The target is a NUDIX hydrolase from Alicyclobacillus.

Target sequence: MRRHLWTILSERIAFQNPWIRVVEYDVLRPDGQPGLYGVIDAGHNAGVVAVDEQDRVALLREFVFPVDRFLWQIPSGQFRDEGPEAAAARELREETGIVARSWTSLGTAHLSAGISTQETHLFLARDLCVGEADREPTETMTVSWLPLEDAVHMCLRGEITDAVSVMGLLKAFLWIGRHGLERG

Starting minibinder sequence: MIEVTTRVAGLKWRYEIEDVADVLIFMDLIDAKIEKYYQSGDKSEENLKRLFAEAEAEYERLAAEERRRR

Folding the sequences together gives this model.
């Protein structure tokens, strides 16, 4: 099987709902010892750092159920059956009403590779047009336009703790800095 | 100036806040009122507007106190 150094003996769905599926594997570990490994399939995530011509970024403030707290987040969400850039554009439009004409990939990352197959696909979006949000009526959310450098400092001070957001903001800041110097 | 737009239960508020430090203070006040709204037995627009007005007034008092201490 395609788990290389491990041998899958059997598998079962331990839990499933519309958003996540937990598969439990009986395995032989690389040393030949029997083991049990639970893996979470939560599809993938797409996140977008939307930066305007004044280098301000759109940040959300939203209550996050699993951690029971309001968090600062970039526009992001789950996807399964669409392209990652299309998913990022959809999330940006739905949450903020923003449509962007310039898209740059900031790469991918595994969010917690020891327990989940989920990857995040990160994008820098520029050349923004602002309209009305295309969203569910009951959604509670704040959108703030902060200088990107200030958002980066919030990451460094631990005021932004959402991993997708921290990775996106830091990557966008470094990308813009490198490409601005190279072009300028 | 930092543009802040909050949406709750179909209502929308827009603010301009001087800097990030003030945004953090302001959002703590707003977050607390959003929690009270959803935990209350009164889900009316009137209650939500009242809670937001309280947060706005409290923010203005904190800003005024900060100016006096200088």
């Amino acid at each position: 099987m395609r788990r290389h150094l491990w041998t899958i003996l059997s598998e079962r769905i331990a839990f499933q709902n519309p958003w996540i599926r937990v598969v439990e594997y009986d395995v032989l570990r690389p040393d030949g010892q029997p083991g049990l490994y639970g893996v979470i399939d939560a599809g993938h995530n797409a996140g977008v750092v939307a930066v305007d011509e004044q280098d301000r970024v759109a940040l959300l403030r939203e209550f996050v159920f699993p951690v029971d707290r309001f968090l600062w987040q970039i526009p992001s969400g789950q996807f399964r059956d669409e392209g990652p850039e299309a998913a990022a554009a959809r999330e940006l439009r739905e949450e903020t009403g923003i449509v962007a004409r310039s898209w740059t990939s900031l790469g991918t990352a595994h969010l917690s590779a020891g327990i989940s197959t989920q990857e995040t696909h990160l994008f820098l979006a520029r050349d923004l047009c602002v309209g009305e949000a295309d969203r569910e009526p009951t959604e509670t959310m704040t959108v703030s336009w902060l200088p990107l450098e200030d958002a980066v400092h919030m990451c460094l001070r631990g005021e932004i703790t959402d991993a997708v957001s921290v990775m996106g903001l830091l990557k966008a800041f470094l990308w813009i800095g490198r490409h601005g110097l190279e072009r300028g | 100036m930092i543009e802040v737009t909050t949406r709750v239960a179909g209502l929308k508020w827009r603010y301009e806040i001087e800097d990030v430090a003030d945004v953090l203070i302001f959002m703590d006040l707003i977050d607390a009122k959003i929690e009270k709204y959803y935990q209350s037995g009164d889900k009316s627009e009137e209650n939500l507007k009242r809670l937001f007005a309280e947060a706005e007034a409290e923010y203005e008092r904190l800003a005024a106190e900060e100016r006096r201490r200088r």

All structures and binding effects described here are predicted by computation, not measured in a laboratory.

The first variant of the binder, T5F/V8N, is predicted to stabilize the complex. Both positions lie in its first strand. F5 keeps threonine's backbone hydrogen bond to target V143 and adds packing against target R135, E136 and W145, while N8 loses most of valine's contact with target T140. Binder R7 and K12 also gain contacts with the target's E136 to E139 stretch. The larger, aromatic side chain plausibly supplies the gain, though neither mutation is tested alone. This variant becomes the parent sequence.

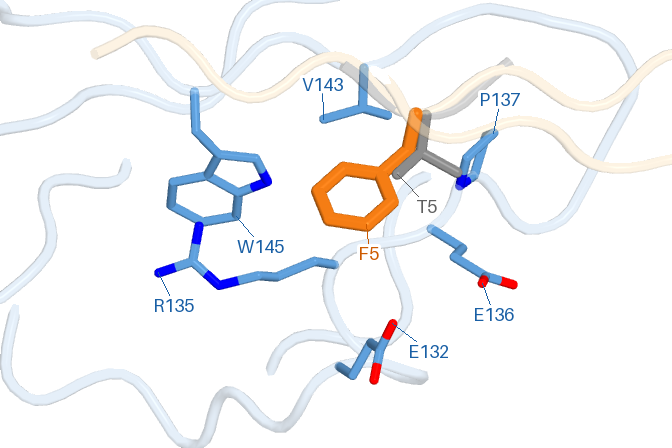
T5F, with the old side chain in gray, the new one in orange, and target residues including R135, E136, V143 and W145 in blue. Only one of the repeated predictions is pictured each time, with dashes for its possible hydrogen bonds; the description keeps to bonds found in a majority of the models.

F5T/M27Q/G41P is predicted to destabilize the complex strongly. T5 keeps only the backbone bond, and the binder shifts. In the first helix, Q27 retains methionine's contacts with target R61, W72 and T142 and adds a hydrogen bond to T142. Loop position 41 has no lasting target contact either way, but proline may restrict the backbone there, compounding the loss of the ring. The parent sequence is kept.

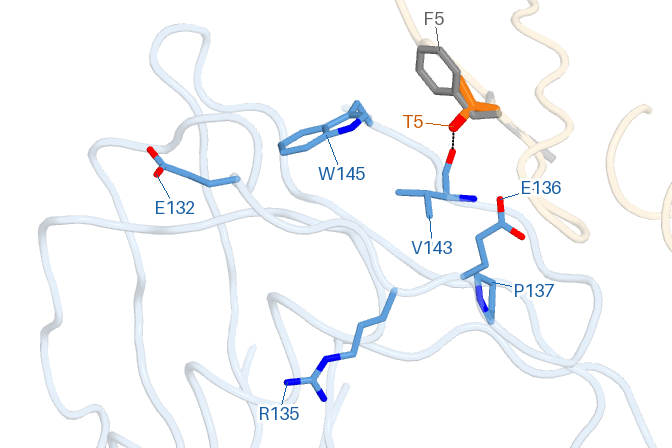
F5T beside target R135, E136, V143 and W145.

With M1N/F5W/D31N, the prediction is a large destabilization, and the binder can no longer be placed reliably. In the parent, M1 only grazes the target, whereas helix residue D31 forms a salt bridge with target R61 and rests against target F70. Asparagine lacks the charge for that bridge, and tryptophan may be too bulky at position 5.

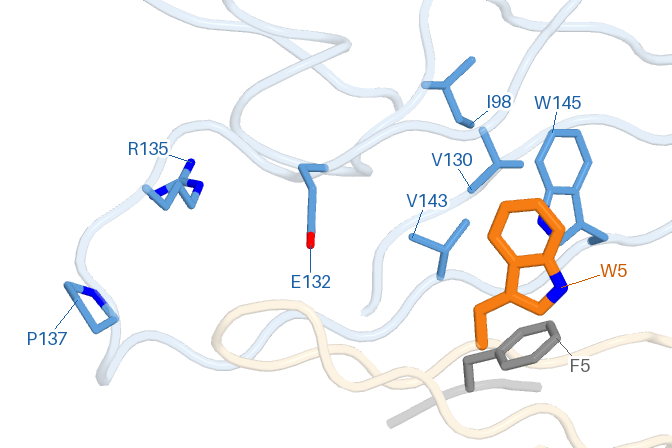
F5W among target I98, V130, R135, V143 and W145.

V4A/D28L is also expected to destabilize the complex greatly, leaving no dependable binding geometry. Strand residue V4 only brushes target T142 to S144, and helix residue D28 only brushes target R61. Such light contacts do not explain the result, although a negative charge near R61 may matter.

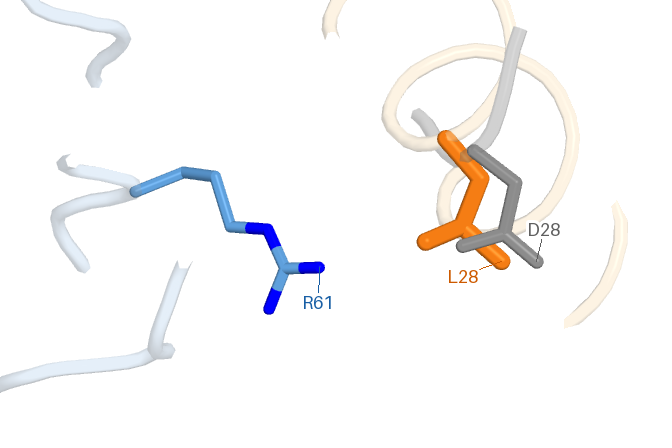
D28L near target R61, with the variant overlaid on the parent's pose.

For M1Q/D31W, the modelled complex is severely destabilized, with no clear placement of the binder. Tryptophan cannot replace the salt bridge from D31 to target R61 and may crowd target F70. That seems a likelier cause than the change at the lightly engaged N-terminus.

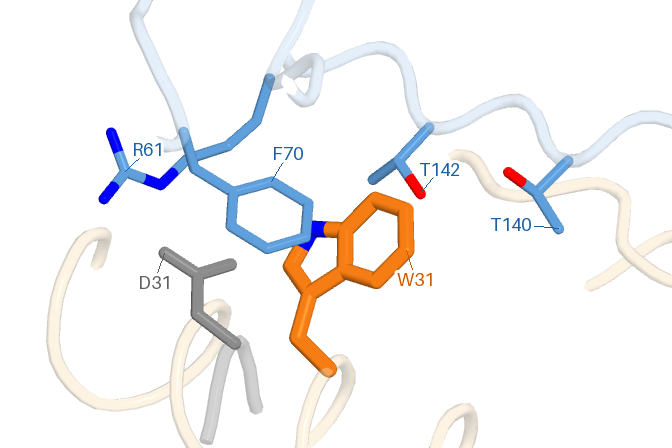
D31W with target R61, F70, T140 and T142.

K12R/D28G is predicted to destabilize the complex sharply. K12, in the second strand, forms a salt bridge with target E136, but arginine, despite its matching charge, merely skims target V130. G28 loses the faint contact with target R61 and may loosen the helix. The binder shifts, and its F5 comes away from target R135 and E136.

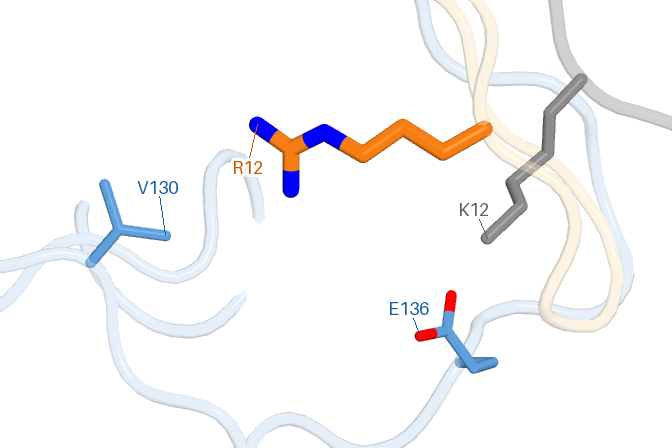
K12R with target V130 and E136.

F5T/D22L/M27Q leaves the predicted stability of the complex essentially unchanged. T5 gives up the ring's packing, Q27 touches the same target residues as methionine, and helix position 22 stays out of steady contact. New contacts may compensate, including binder I2 with target P147 and a hydrogen bond from binder N8 to target T140. Comparison with F5T/M27Q/G41P suggests that P41 hurts, L22 helps, or both. The parent sequence still carries only T5F/V8N.

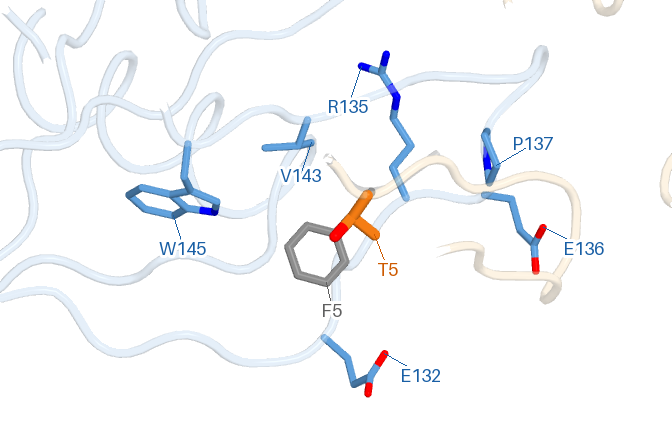
F5T and the surrounding target residues, including R135, P137 and W145.

A large predicted destabilization follows from F5I/R7N. Both strand positions keep their backbone hydrogen bonds but lose their side-chain contacts. I5 does not reproduce the ring's packing, and N7 lacks arginine's salt bridge to target E136, hydrogen bond to the target P137 backbone and contact with target E139. Binder K12 also lets go of E136. Backbone pairing apparently cannot make up for these combined losses.

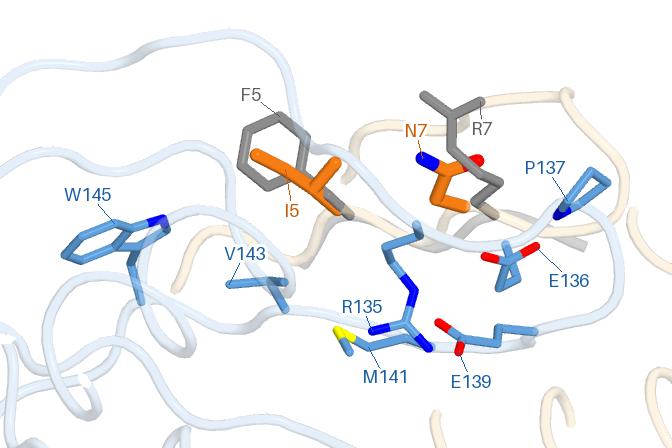
F5I/R7N alongside target R135, E136, P137, E139, M141, V143 and W145.

F5Y/D28I/D31A is computed to destabilize the complex heavily, and no reliable bound structure emerges. The helix loses both acidic side chains near target R61, while tyrosine adds a hydroxyl that the site around binder F5 may not accommodate. Their separate effects are unknown.

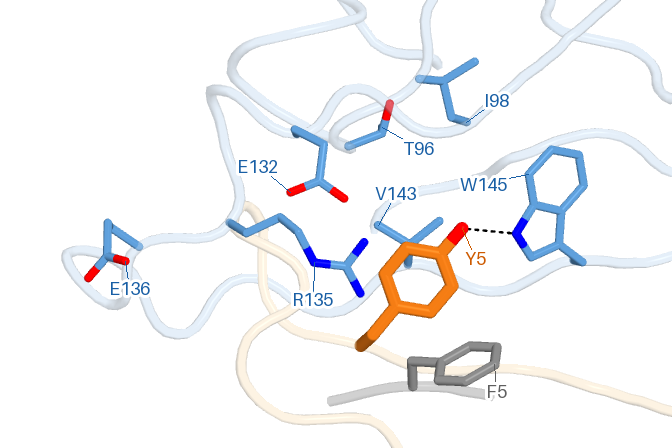
F5Y near target T96, I98, R135, V143 and W145.

N8V/D22L/M27Q is predicted to stabilize the complex. Restoring V8 recovers the packing against target T140, and binder Y38 regains its hydrogen bond to that residue. L22 makes no lasting target contact, and Q27 lies against target R61, W72 and T142 as methionine does. The variant differs from the neutral F5T/D22L/M27Q only in having F5 and V8, which suggests that this pair suits the target better than T5 and N8. It becomes the parent sequence, now T5F/D22L/M27Q relative to the start.

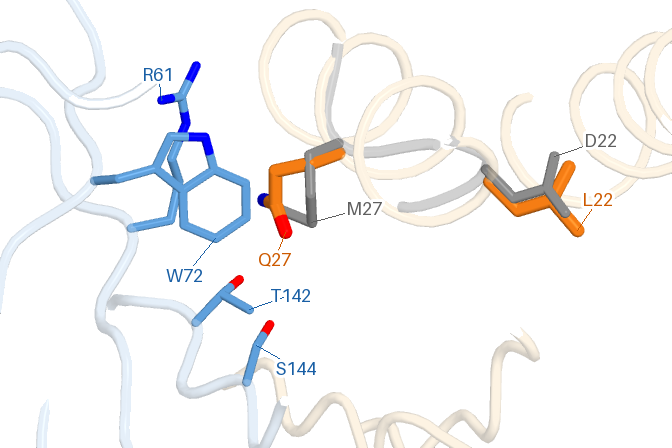
D22L/M27Q with target R61, W72, T142 and S144.

In I2E/D31N, the complex is predicted to be greatly destabilized, and the binder's position becomes uncertain. I2 normally sits against target L146, so glutamate brings a charge to a hydrophobic contact close to the acidic target D150. N31 again removes the charge that pairs with target R61. Either could be responsible.

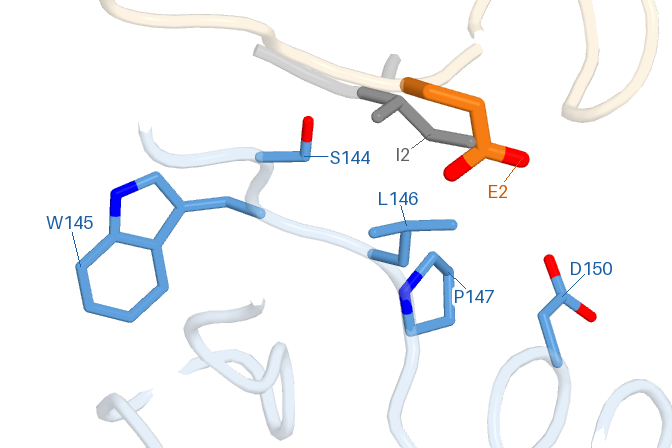
I2E beside target W145, L146, P147 and D150.

I2G/L24F/E35L is expected to destabilize the complex severely, with no trustworthy docking. Glycine removes the side chain that meets target L146. In the helix, L24 fits against target W72 and E159, where phenylalanine may be too large, and E35 leans on target F70. The share due to E35L cannot be separated out.

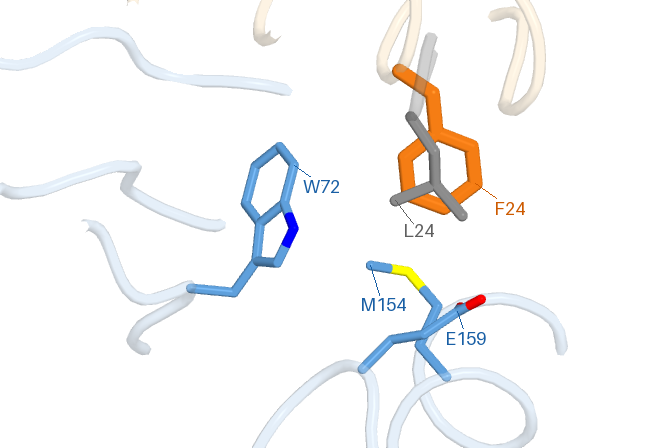
L24F with target W72, M154 and E159.

The prediction for I2K/F5N/D28R is strong destabilization, without a defined binding mode. Polar side chains replace the hydrophobic ones that meet target L146 and W145, and R28 puts a positive charge near target R61. Lost packing and charge repulsion could both contribute.

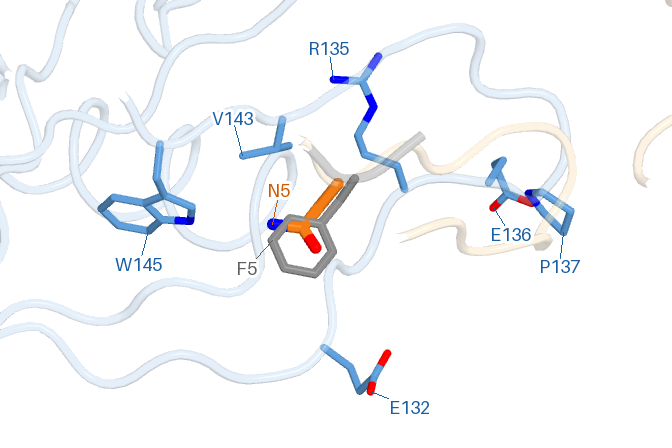
F5N near target R135, E136, V143 and W145.

A9V/D31K greatly destabilizes the modelled complex, and the binder finds no settled position. Loop residue A9 has only a marginal contact with target T140. The charge reversal at position 31 is the likelier cause, since it would turn attraction to target R61 into repulsion.

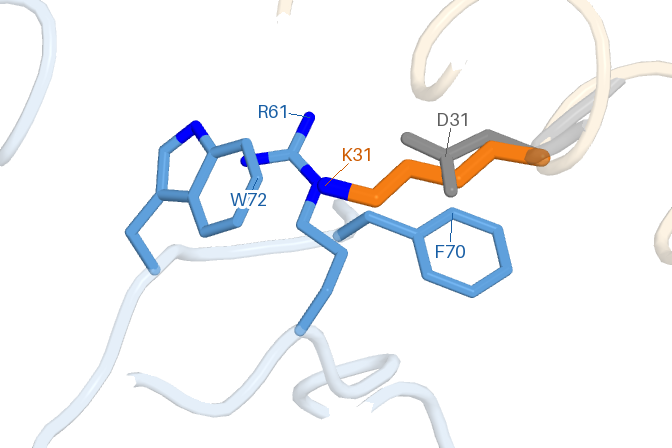
D31K with target R61, F70 and W72, overlaid on the parent's pose.

E3D/L24E is predicted to destabilize the complex by a wide margin, leaving its geometry unresolved. In the parent, strand residue E3 pairs with the backbone of target W145 and forms salt bridges with target R56 and R135, which the shorter aspartate may reach less well. E24 would put a negative charge against target W72 and the already acidic E159.

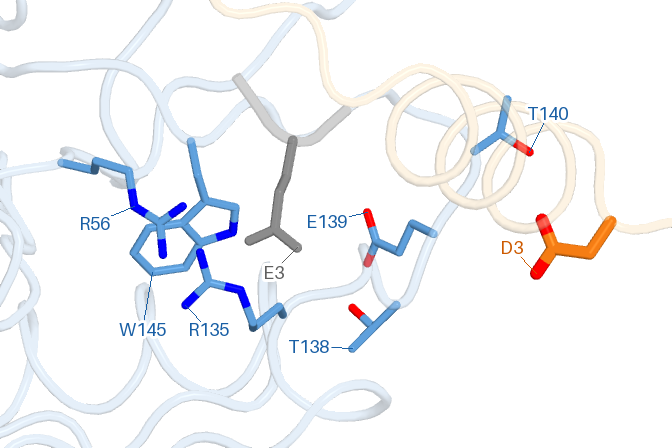
E3D with target residues including R56, R135 and W145, overlaid on the parent's pose.

For T6W/Q27D, a large destabilization is again predicted, with no credible bound arrangement. Tryptophan replaces a small strand residue that hydrogen-bonds to target T142. Aspartate is shorter than glutamine and is charged, so it may pack poorly against target W72 and T142 even with target R61 nearby.

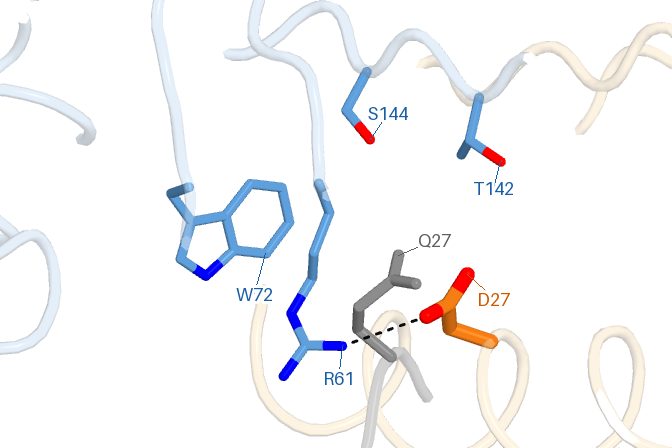
Q27D among target R61, W72, T142 and S144.

R14Q/E35R is predicted to stabilize the complex. Where E35 rests against target F70, R35 forms a salt bridge with target D68 and a hydrogen bond to its backbone. Position 14, in the second strand, has no steady target contact before or after. The long, positive side chain reaching an acidic partner is the likeliest explanation, although R14Q may contribute indirectly. Both mutations are carried forward.

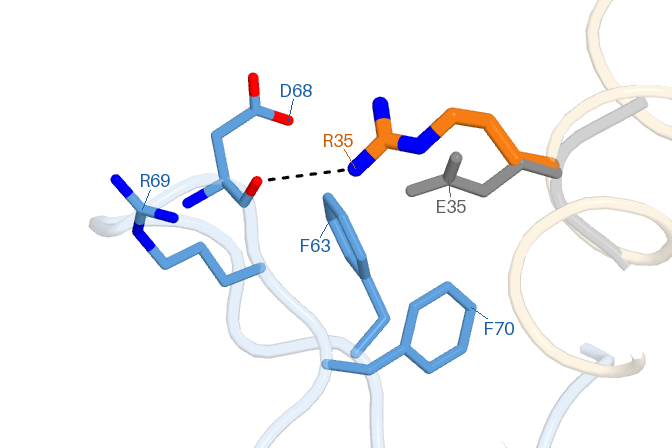
E35R with target F63, D68, R69 and F70.

The best design overall carries T5F/R14Q/D22L/M27Q/E35R and is predicted to form a much more stable complex than the starting binder, with a confidently modelled interface.

Final sequence: MIEVFTRVAGLKWQYEIEDVALVLIFQDLIDAKIRKYYQSGDKSEENLKRLFAEAEAEYERLAAEERRRR

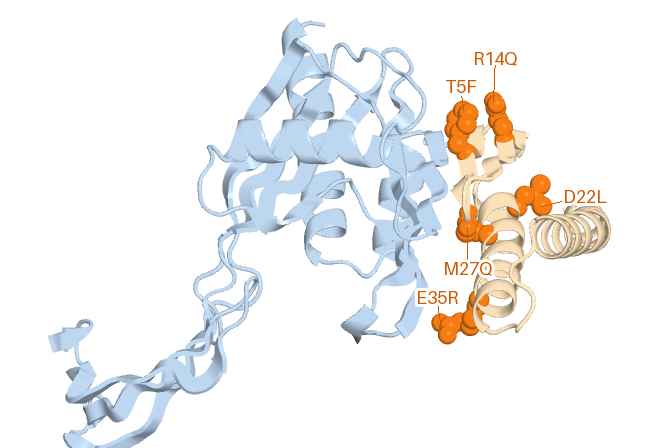
The whole final complex, with the target in pale blue, the binder in pale orange and the side chains that differ from the start as orange spheres.

The predictions favor a binder whose first strand pairs with the target's, through backbone hydrogen bonds from binder positions 3, 5 and 7 to target W145, V143 and M141. Along that strand they favor hydrophobic I2 against target L146, glutamate at position 3, phenylalanine at position 5 against target W145, a small hydrogen-bonding T6 beside target T142, and arginine at position 7. Threonine at position 5 is tolerated in one combination, while tryptophan, tyrosine, isoleucine and asparagine appear only in variants predicted to be much less stable.

On the binder's helix, the favored pattern is aliphatic V20 against target D150 and M154, aliphatic V23 and L24 around target W72, an uncharged glutamine or methionine at position 27, and I34 against target F70 and T140. Complementary charges complete the interface, with binder D31 meeting target R61 and binder R35 meeting target D68.

The predictions argue against replacing binder D31 or its lightly engaged neighbor D28, putting charge at positions 2 or 24, adding bulk at positions 6 or 24, and introducing glycine or proline at the sites tried. Every variant combines mutations, so these preferences are inferences, firmest where the pattern recurs, as it does at D31.